Substitutions in a nanobody designed against CyaY

The target is the iron-sulfur cluster assembly protein CyaY, from Pseudomonadota: MDDSEFNALAEQALARIDAALEACDADLDFELAPGGVLEIEFADRSKIIVNRHSIAKEIWVAARAGGFHFRWDGASWRDTRDNAELMEKLSTLASQQAGEAIVLR

The starting binder is a 119-residue nanobody: EVQLVESGGGLVQPGGSLRLSCAASGFTLSSSIISWVRQAPGKGLEWVATIYGKIDLRDYVDSVKGRFTISRDNAKKSLYLQMNSLRAEDTAVYYCAKDGDGFDQDDYRGQGTLVTVSS

The site on CyaY centres on a sheet bearing V37, E39, K47, I49, N51, R52, H53, W60, A62 and H69. Around it lie the target's loop residues P34, G35, S54, I55 and R81, and a helix bearing N7, A10, E11 and L14. All structures and outcomes here are computed predictions, and no binding has been measured.

Numbering runs sequentially along each chain, without an antibody scheme. From here on, residues belong to the binder unless marked as the target's. Each mutant is made from, and compared with, the parent, meaning the best design so far.

Q: Do Y52G and L57I in CDR2, with D104E in CDR3, render the starting binder less effective?

A: Yes, far less effective in the prediction. In the parent, Y52 and L57 rest against target A62, L57 also meets target G66, and D104 grazes target S54. The mutant cannot be placed reliably. Losing the tyrosine ring is a plausible cause, though it is not isolated.

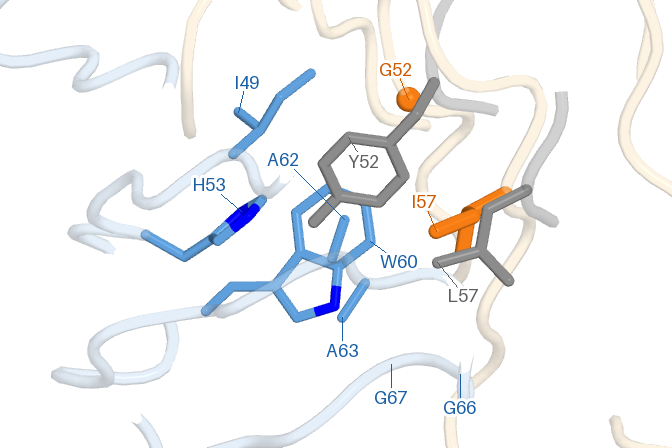
L57I and Y52G near target W60, A62 and G66, with old side chains gray, new ones orange and target residues blue. Dashes in these pictures mark polar contacts in a single prediction; the text counts only contacts that most of the models share.

Q: How is binding affected by S31E in CDR1, with G100S and D106G in CDR3?

A: Positively, as modelled, and this mutant becomes the parent. Unlike the glycine, S100 hydrogen-bonds to the backbone of target R52. Positions 31 and 106 make no lasting contact before or after. The new bond may help, but the credit cannot be divided.

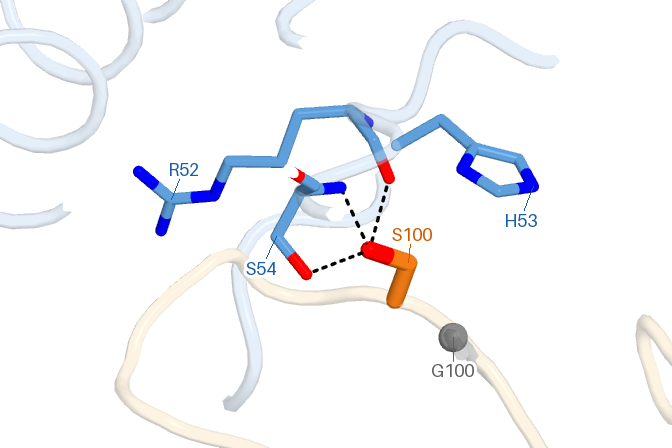
G100S beside target R52, H53 and S54.

Q: Characterise the effect of S100D on binding.

A: Favourable: predicted binding improves, and D100 is carried forward. The serine's bond to target R52 goes, and the aspartate only brushes target G35 and V37. However, G102 gains a backbone-to-backbone hydrogen bond with target G35, so the benefit may come from how the loop settles.

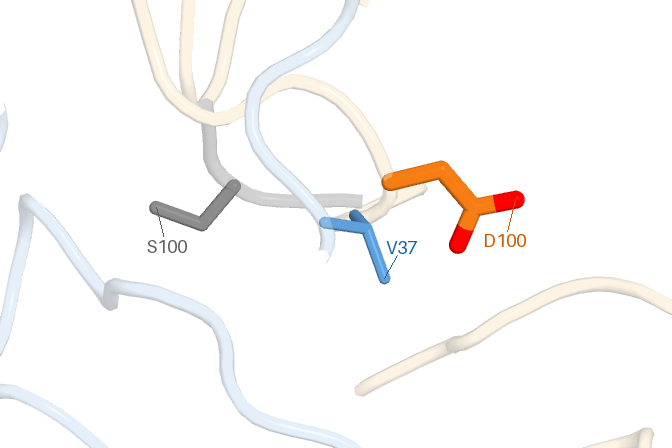
S100D near target V37, with the old binder laid onto the new pose.

Q: True or false: with Y52N and K54H in CDR2 and D99T in CDR3, the binder no longer binds as well as the parent.

A: True, it is predicted to bind less well. Y52 lies against target I49 and A62 and hydrogen-bonds to target N51, whereas the shorter N52 hardly reaches the sheet. H54 trades a salt bridge with target E39 for packing against target V37 and I49. T99 touches target H53 without the aspartate's hydrogen bond. New contacts from S35 and I55 apparently do not compensate.

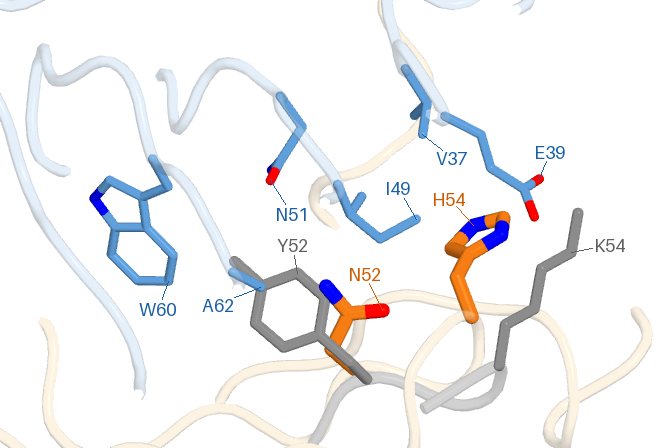
K54H and Y52N among target V37, E39, I49 and N51.

Q: If CDR3 carried D100S, D104H and D107F, would binding get stronger?

A: Yes, it is expected to, and this is the new parent. F107 packs against target I55, where the aspartate had no steady partner, while S100 and H104 touch the target only lightly. S35 gains a hydrogen bond to target H53 and D99 bonds to target S54, though G102 loses its bond to target G35. Covering a hydrophobic isoleucine with a ring is a likely contributor.

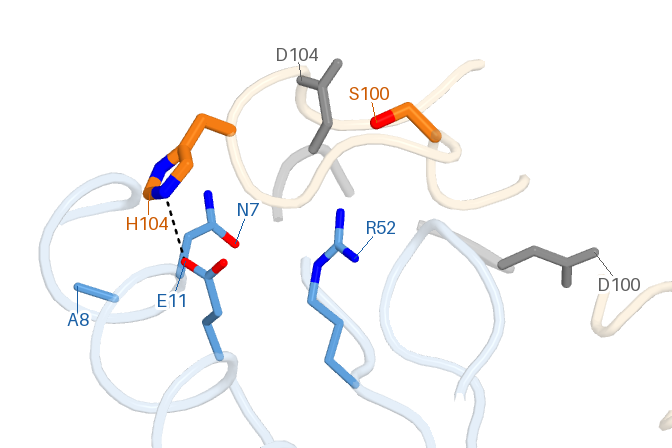
D104H and D100S near target N7, E11 and R52, with the old binder laid onto the new pose.

Q: Do F103S and F107I in CDR3 render the binder less effective?

A: Yes, less effective as computed. F103 nestles among target A10, E11, L14, G35, G36 and R52, and its backbone bonds to target N7. Serine keeps none of this, and G102 loses a backbone bond to target R52. Since I107 still meets target I55, the missing ring at 103 is the likelier cause.

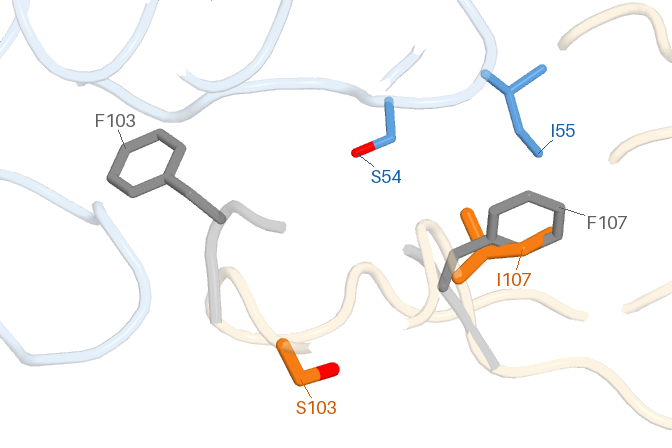
F103S and F107I with target S54 and I55, the old binder laid onto the new pose.

Q: How is binding affected by Y52M and I55V in CDR2?

A: Negatively, by a large predicted margin. M52 lies against target W60 and A62 but has no hydroxyl to bond with target N51. The smaller V55 keeps target I49 while losing target K47 and A62. Both changes may loosen the fit against the sheet.

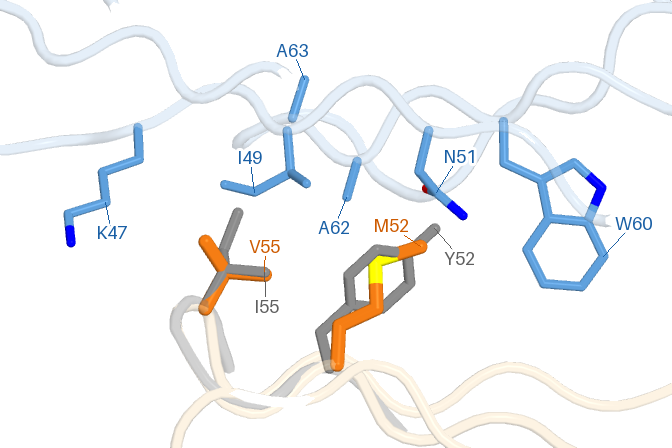
Y52M and I55V by target I49, N51, W60 and A62.

Q: Characterise the effect of Y52V and D59Y in CDR2, with G106Q in CDR3.

A: Very unfavourable: predicted binding suffers greatly, and no dependable pose emerges. The substitutions remove side chains that hydrogen-bond to target N51 and H69, and add bulk where G106 skims target R52 and S54. Any of these could contribute.

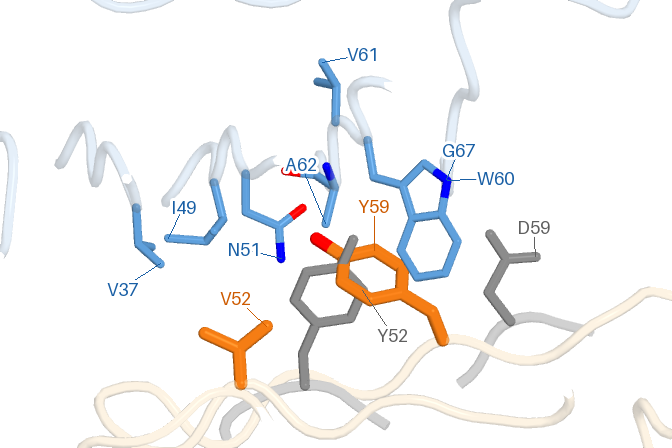
D59Y and Y52V near target I49, N51, W60 and A62.

Q: True or false: with G106A alone, the binder no longer binds as well as the parent.

A: True, modelled binding is weaker. Alanine loses the glycine's faint contact with target R52 and S54. Elsewhere, the bonds from S35 to target H53 and from F103 to target N7 disappear, as does packing between framework V37 and target I55. Glycine may permit a loop shape that alanine disfavours.

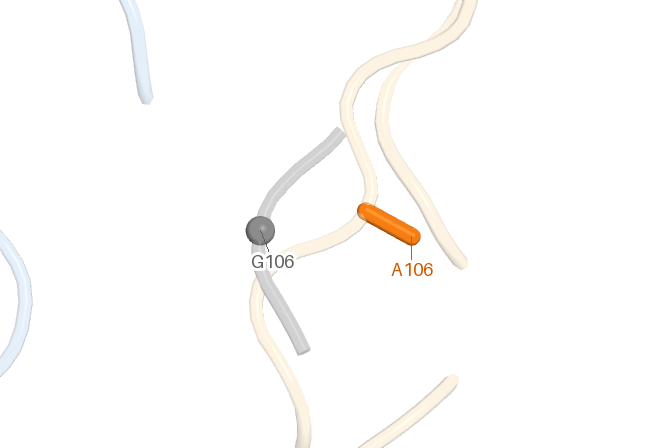
G106A, with no target residue close enough to be drawn.

Q: If CDR3 carried D99I, would binding get stronger?

A: No, it is predicted to weaken sharply. D99 hydrogen-bonds to both the side chain and backbone of target S54, which a hydrocarbon side chain cannot do. I99 leans on target H53 instead, while G102 loses its bond to target R52 and F103 leaves target A10 and L14. The aspartate appears to anchor the loop.

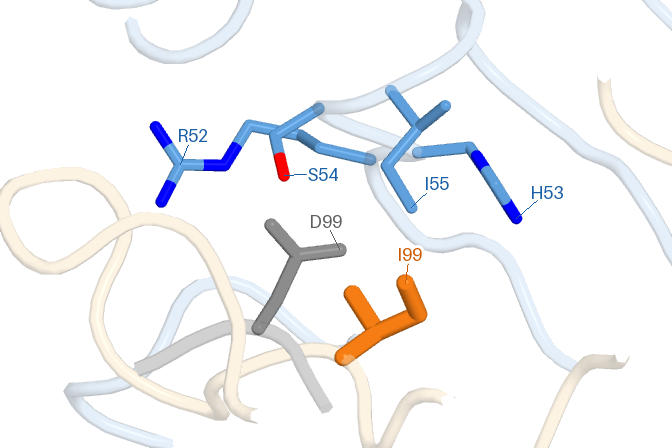
D99I beside target R52, H53, S54 and I55.

Q: Do S30G in CDR1 and F107D in CDR3 render the binder less effective?

A: Yes, far less effective in the model. Position 30 has no steady contact either way, but the charged D107 gives up the ring's packing on target I55, probably the main cost. The pose shifts, and although new contacts form, those of S35, T50 and Y52 with target H53, W60 and N51, respectively, are lost.

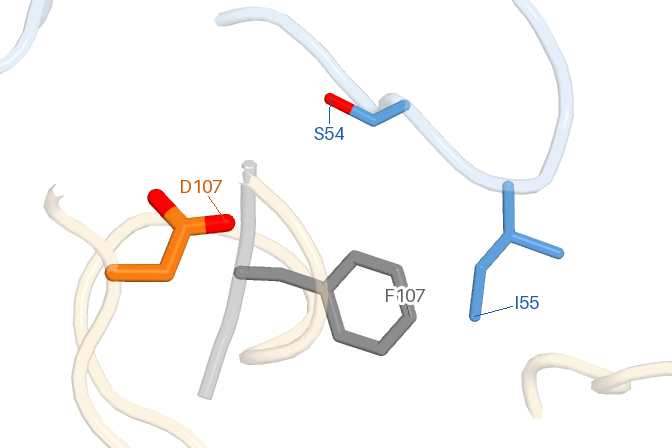
F107D near target S54 and I55.

Q: How is binding affected by I55Y and D59T in CDR2?

A: Very negatively, by prediction. Y55 keeps target K47 and I49 and adds a hydrogen bond to target E39, but leaves target A62. T59 loses the aspartate's bond to target H69, and L57 comes away from target A62 and G66. The new bond seems a poor exchange for the loop's former fit.

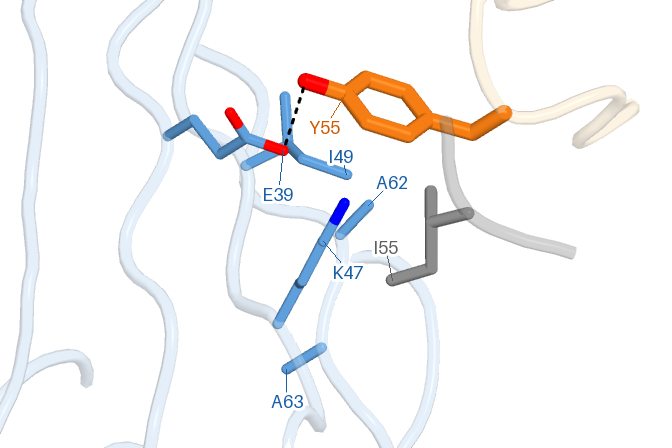
I55Y among target E39, K47, I49 and A62.

Q: Characterise the effect of Y52N in CDR2, with D99H and S100Q in CDR3.

A: Strongly unfavourable: computed binding drops steeply, leaving no trustworthy pose. The parent's S100 only grazes the target, so suspicion falls more on replacing Y52 and D99, which bond to target N51 and S54.

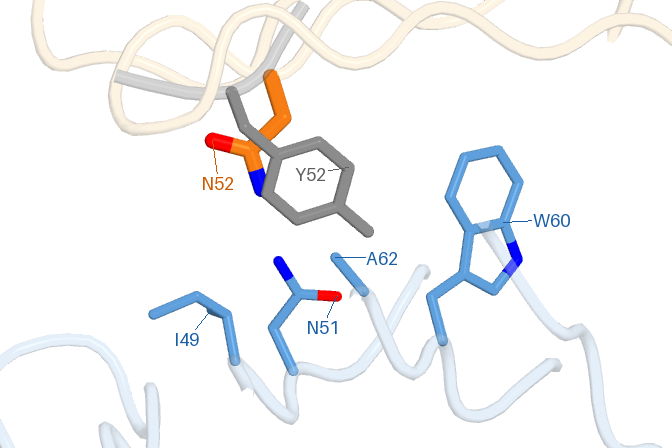
Y52N near target I49, N51, W60 and A62.

Q: True or false: with I33L in CDR1, L57I in CDR2 and D99E in CDR3, binding falls short of the parent's.

A: True, it is predicted to fall far short. L33 keeps target N51 but loses target V37, and I57 keeps target A62 but loses target G66. E99 preserves the bonds to target S54 and even adds a salt bridge with target R52. These contacts do not readily explain so large a drop.

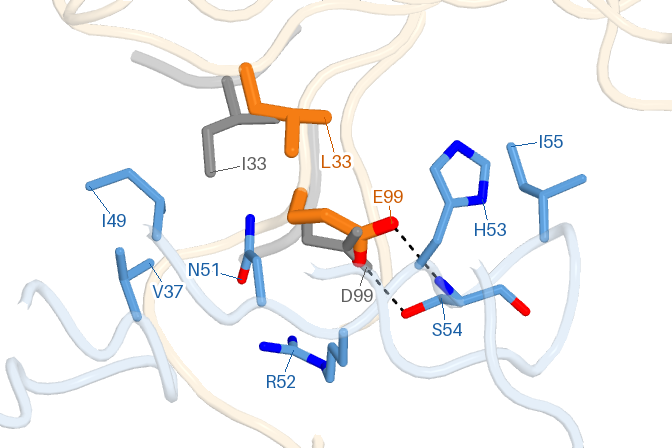
D99E and I33L by target V37, N51, R52 and S54.

Q: If CDR2 carried I55Y and D59Y, would binding get stronger?

A: No, it is expected to weaken greatly, and the mutant's placement is uncertain. In the parent, I55 fits against target K47, I49 and A62, and D59 bonds to target H69. Bulky rings may disturb that arrangement.

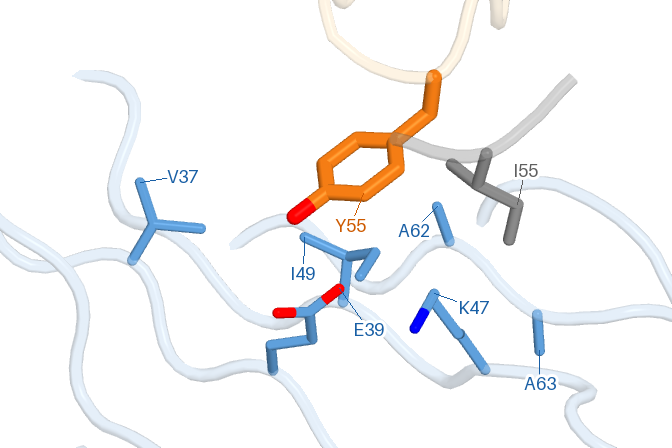
I55Y near target E39, K47, I49 and A62.

Q: Do T50F and K54H in CDR2, with D99Y in CDR3, render the binder less effective?

A: Yes, far less effective as modelled, with no reliable pose to inspect. The parent's T50 sits against target W60, K54 pairs with target E39, and D99 bonds to target S54. Given the result for D99I, losing the aspartate might be enough.

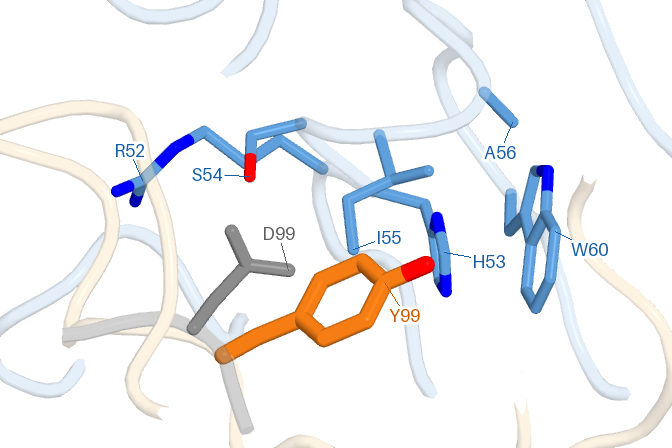
D99Y near target H53, S54 and W60, with the mutant laid onto the parent's pose.

Q: How is binding affected by D59S in CDR2, with S100N and F107M in CDR3?

A: Negatively, according to the prediction. S59 merely brushes target H69, where the aspartate made a hydrogen bond. N100 remains peripheral, and M107 still covers target I55. The lost bond is the most visible explanation, although methionine may also fit less well than a ring.

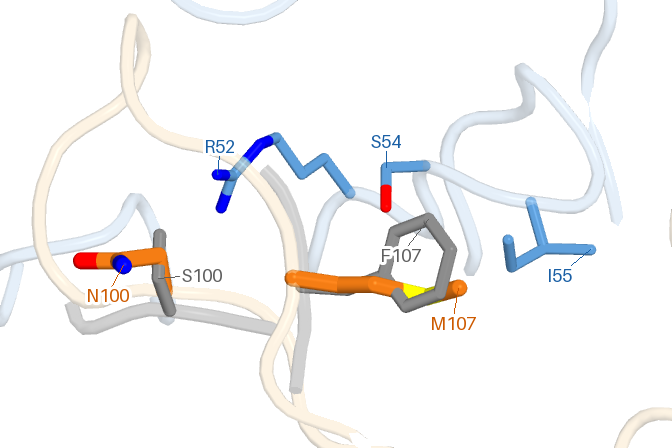
F107M and S100N near target R52, S54 and I55.

Q: Characterise the effect of G102D and F103Y in CDR3.

A: Favourable: predicted binding improves, and both are kept. D102 retains the backbone bond to target R52. Y103 gives up target A10 and L14, keeps the ring's other contacts, and adds a hydrogen bond to the backbone of target G36. D101 also gains contact with target P34. The tyrosine hydroxyl may explain the gain, but neither substitution is tested alone.

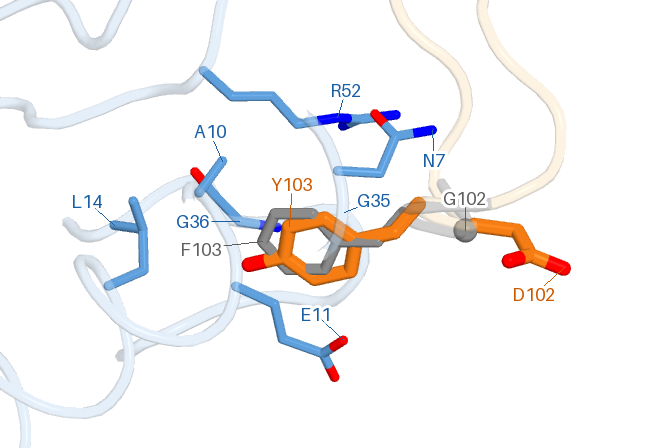
F103Y and G102D among target N7, E11, G36 and R52.

This last mutant is the best of the series, with a confidently modelled interface and predicted binding far better than the start's. It carries S31E, G100S, G102D, F103Y, D104H, D106G and D107F.

Its sequence is: EVQLVESGGGLVQPGGSLRLSCAASGFTLSESIISWVRQAPGKGLEWVATIYGKIDLRDYVDSVKGRFTISRDNAKKSLYLQMNSLRAEDTAVYYCAKDSDDYHQGFYRGQGTLVTVSS

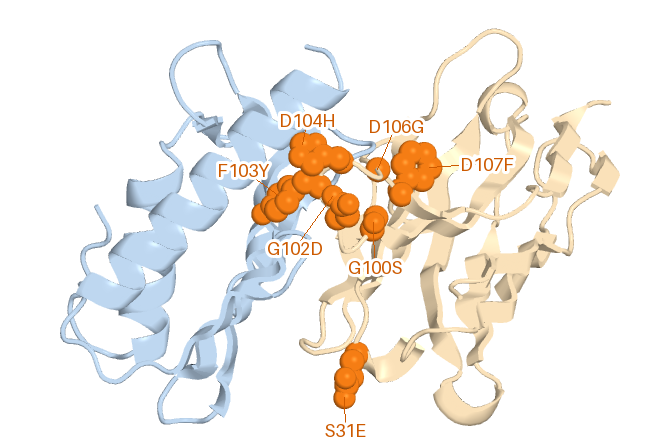
The whole final complex, target pale blue and binder pale orange, with side chains that differ from the start as orange spheres.

Against CyaY's sheet, the predictions favour a tyrosine at binder position 52, which both packs and bonds to target N51, and aliphatic I55 and L57 around target A62. They also favour K54 opposite target E39 and D59 opposite target H69. These preferences are inferred from combined substitutions. Framework V37, W47 and D62 contact the target too, but are never varied.

In CDR3, the predictions favour aspartate at 99 to hold target S54 and glycine at 106, each supported by a single substitution. They also favour an aromatic ring at 103 and a hydrophobic side chain at 107 over target I55, with tyrosine and phenylalanine in the best design. Position 100 accommodates serine or aspartate. The changes to avoid are replacing Y52 or D99, enlarging G106, stripping the ring from 103, placing aspartate at 107, and trading CDR2's close fit for bulkier side chains.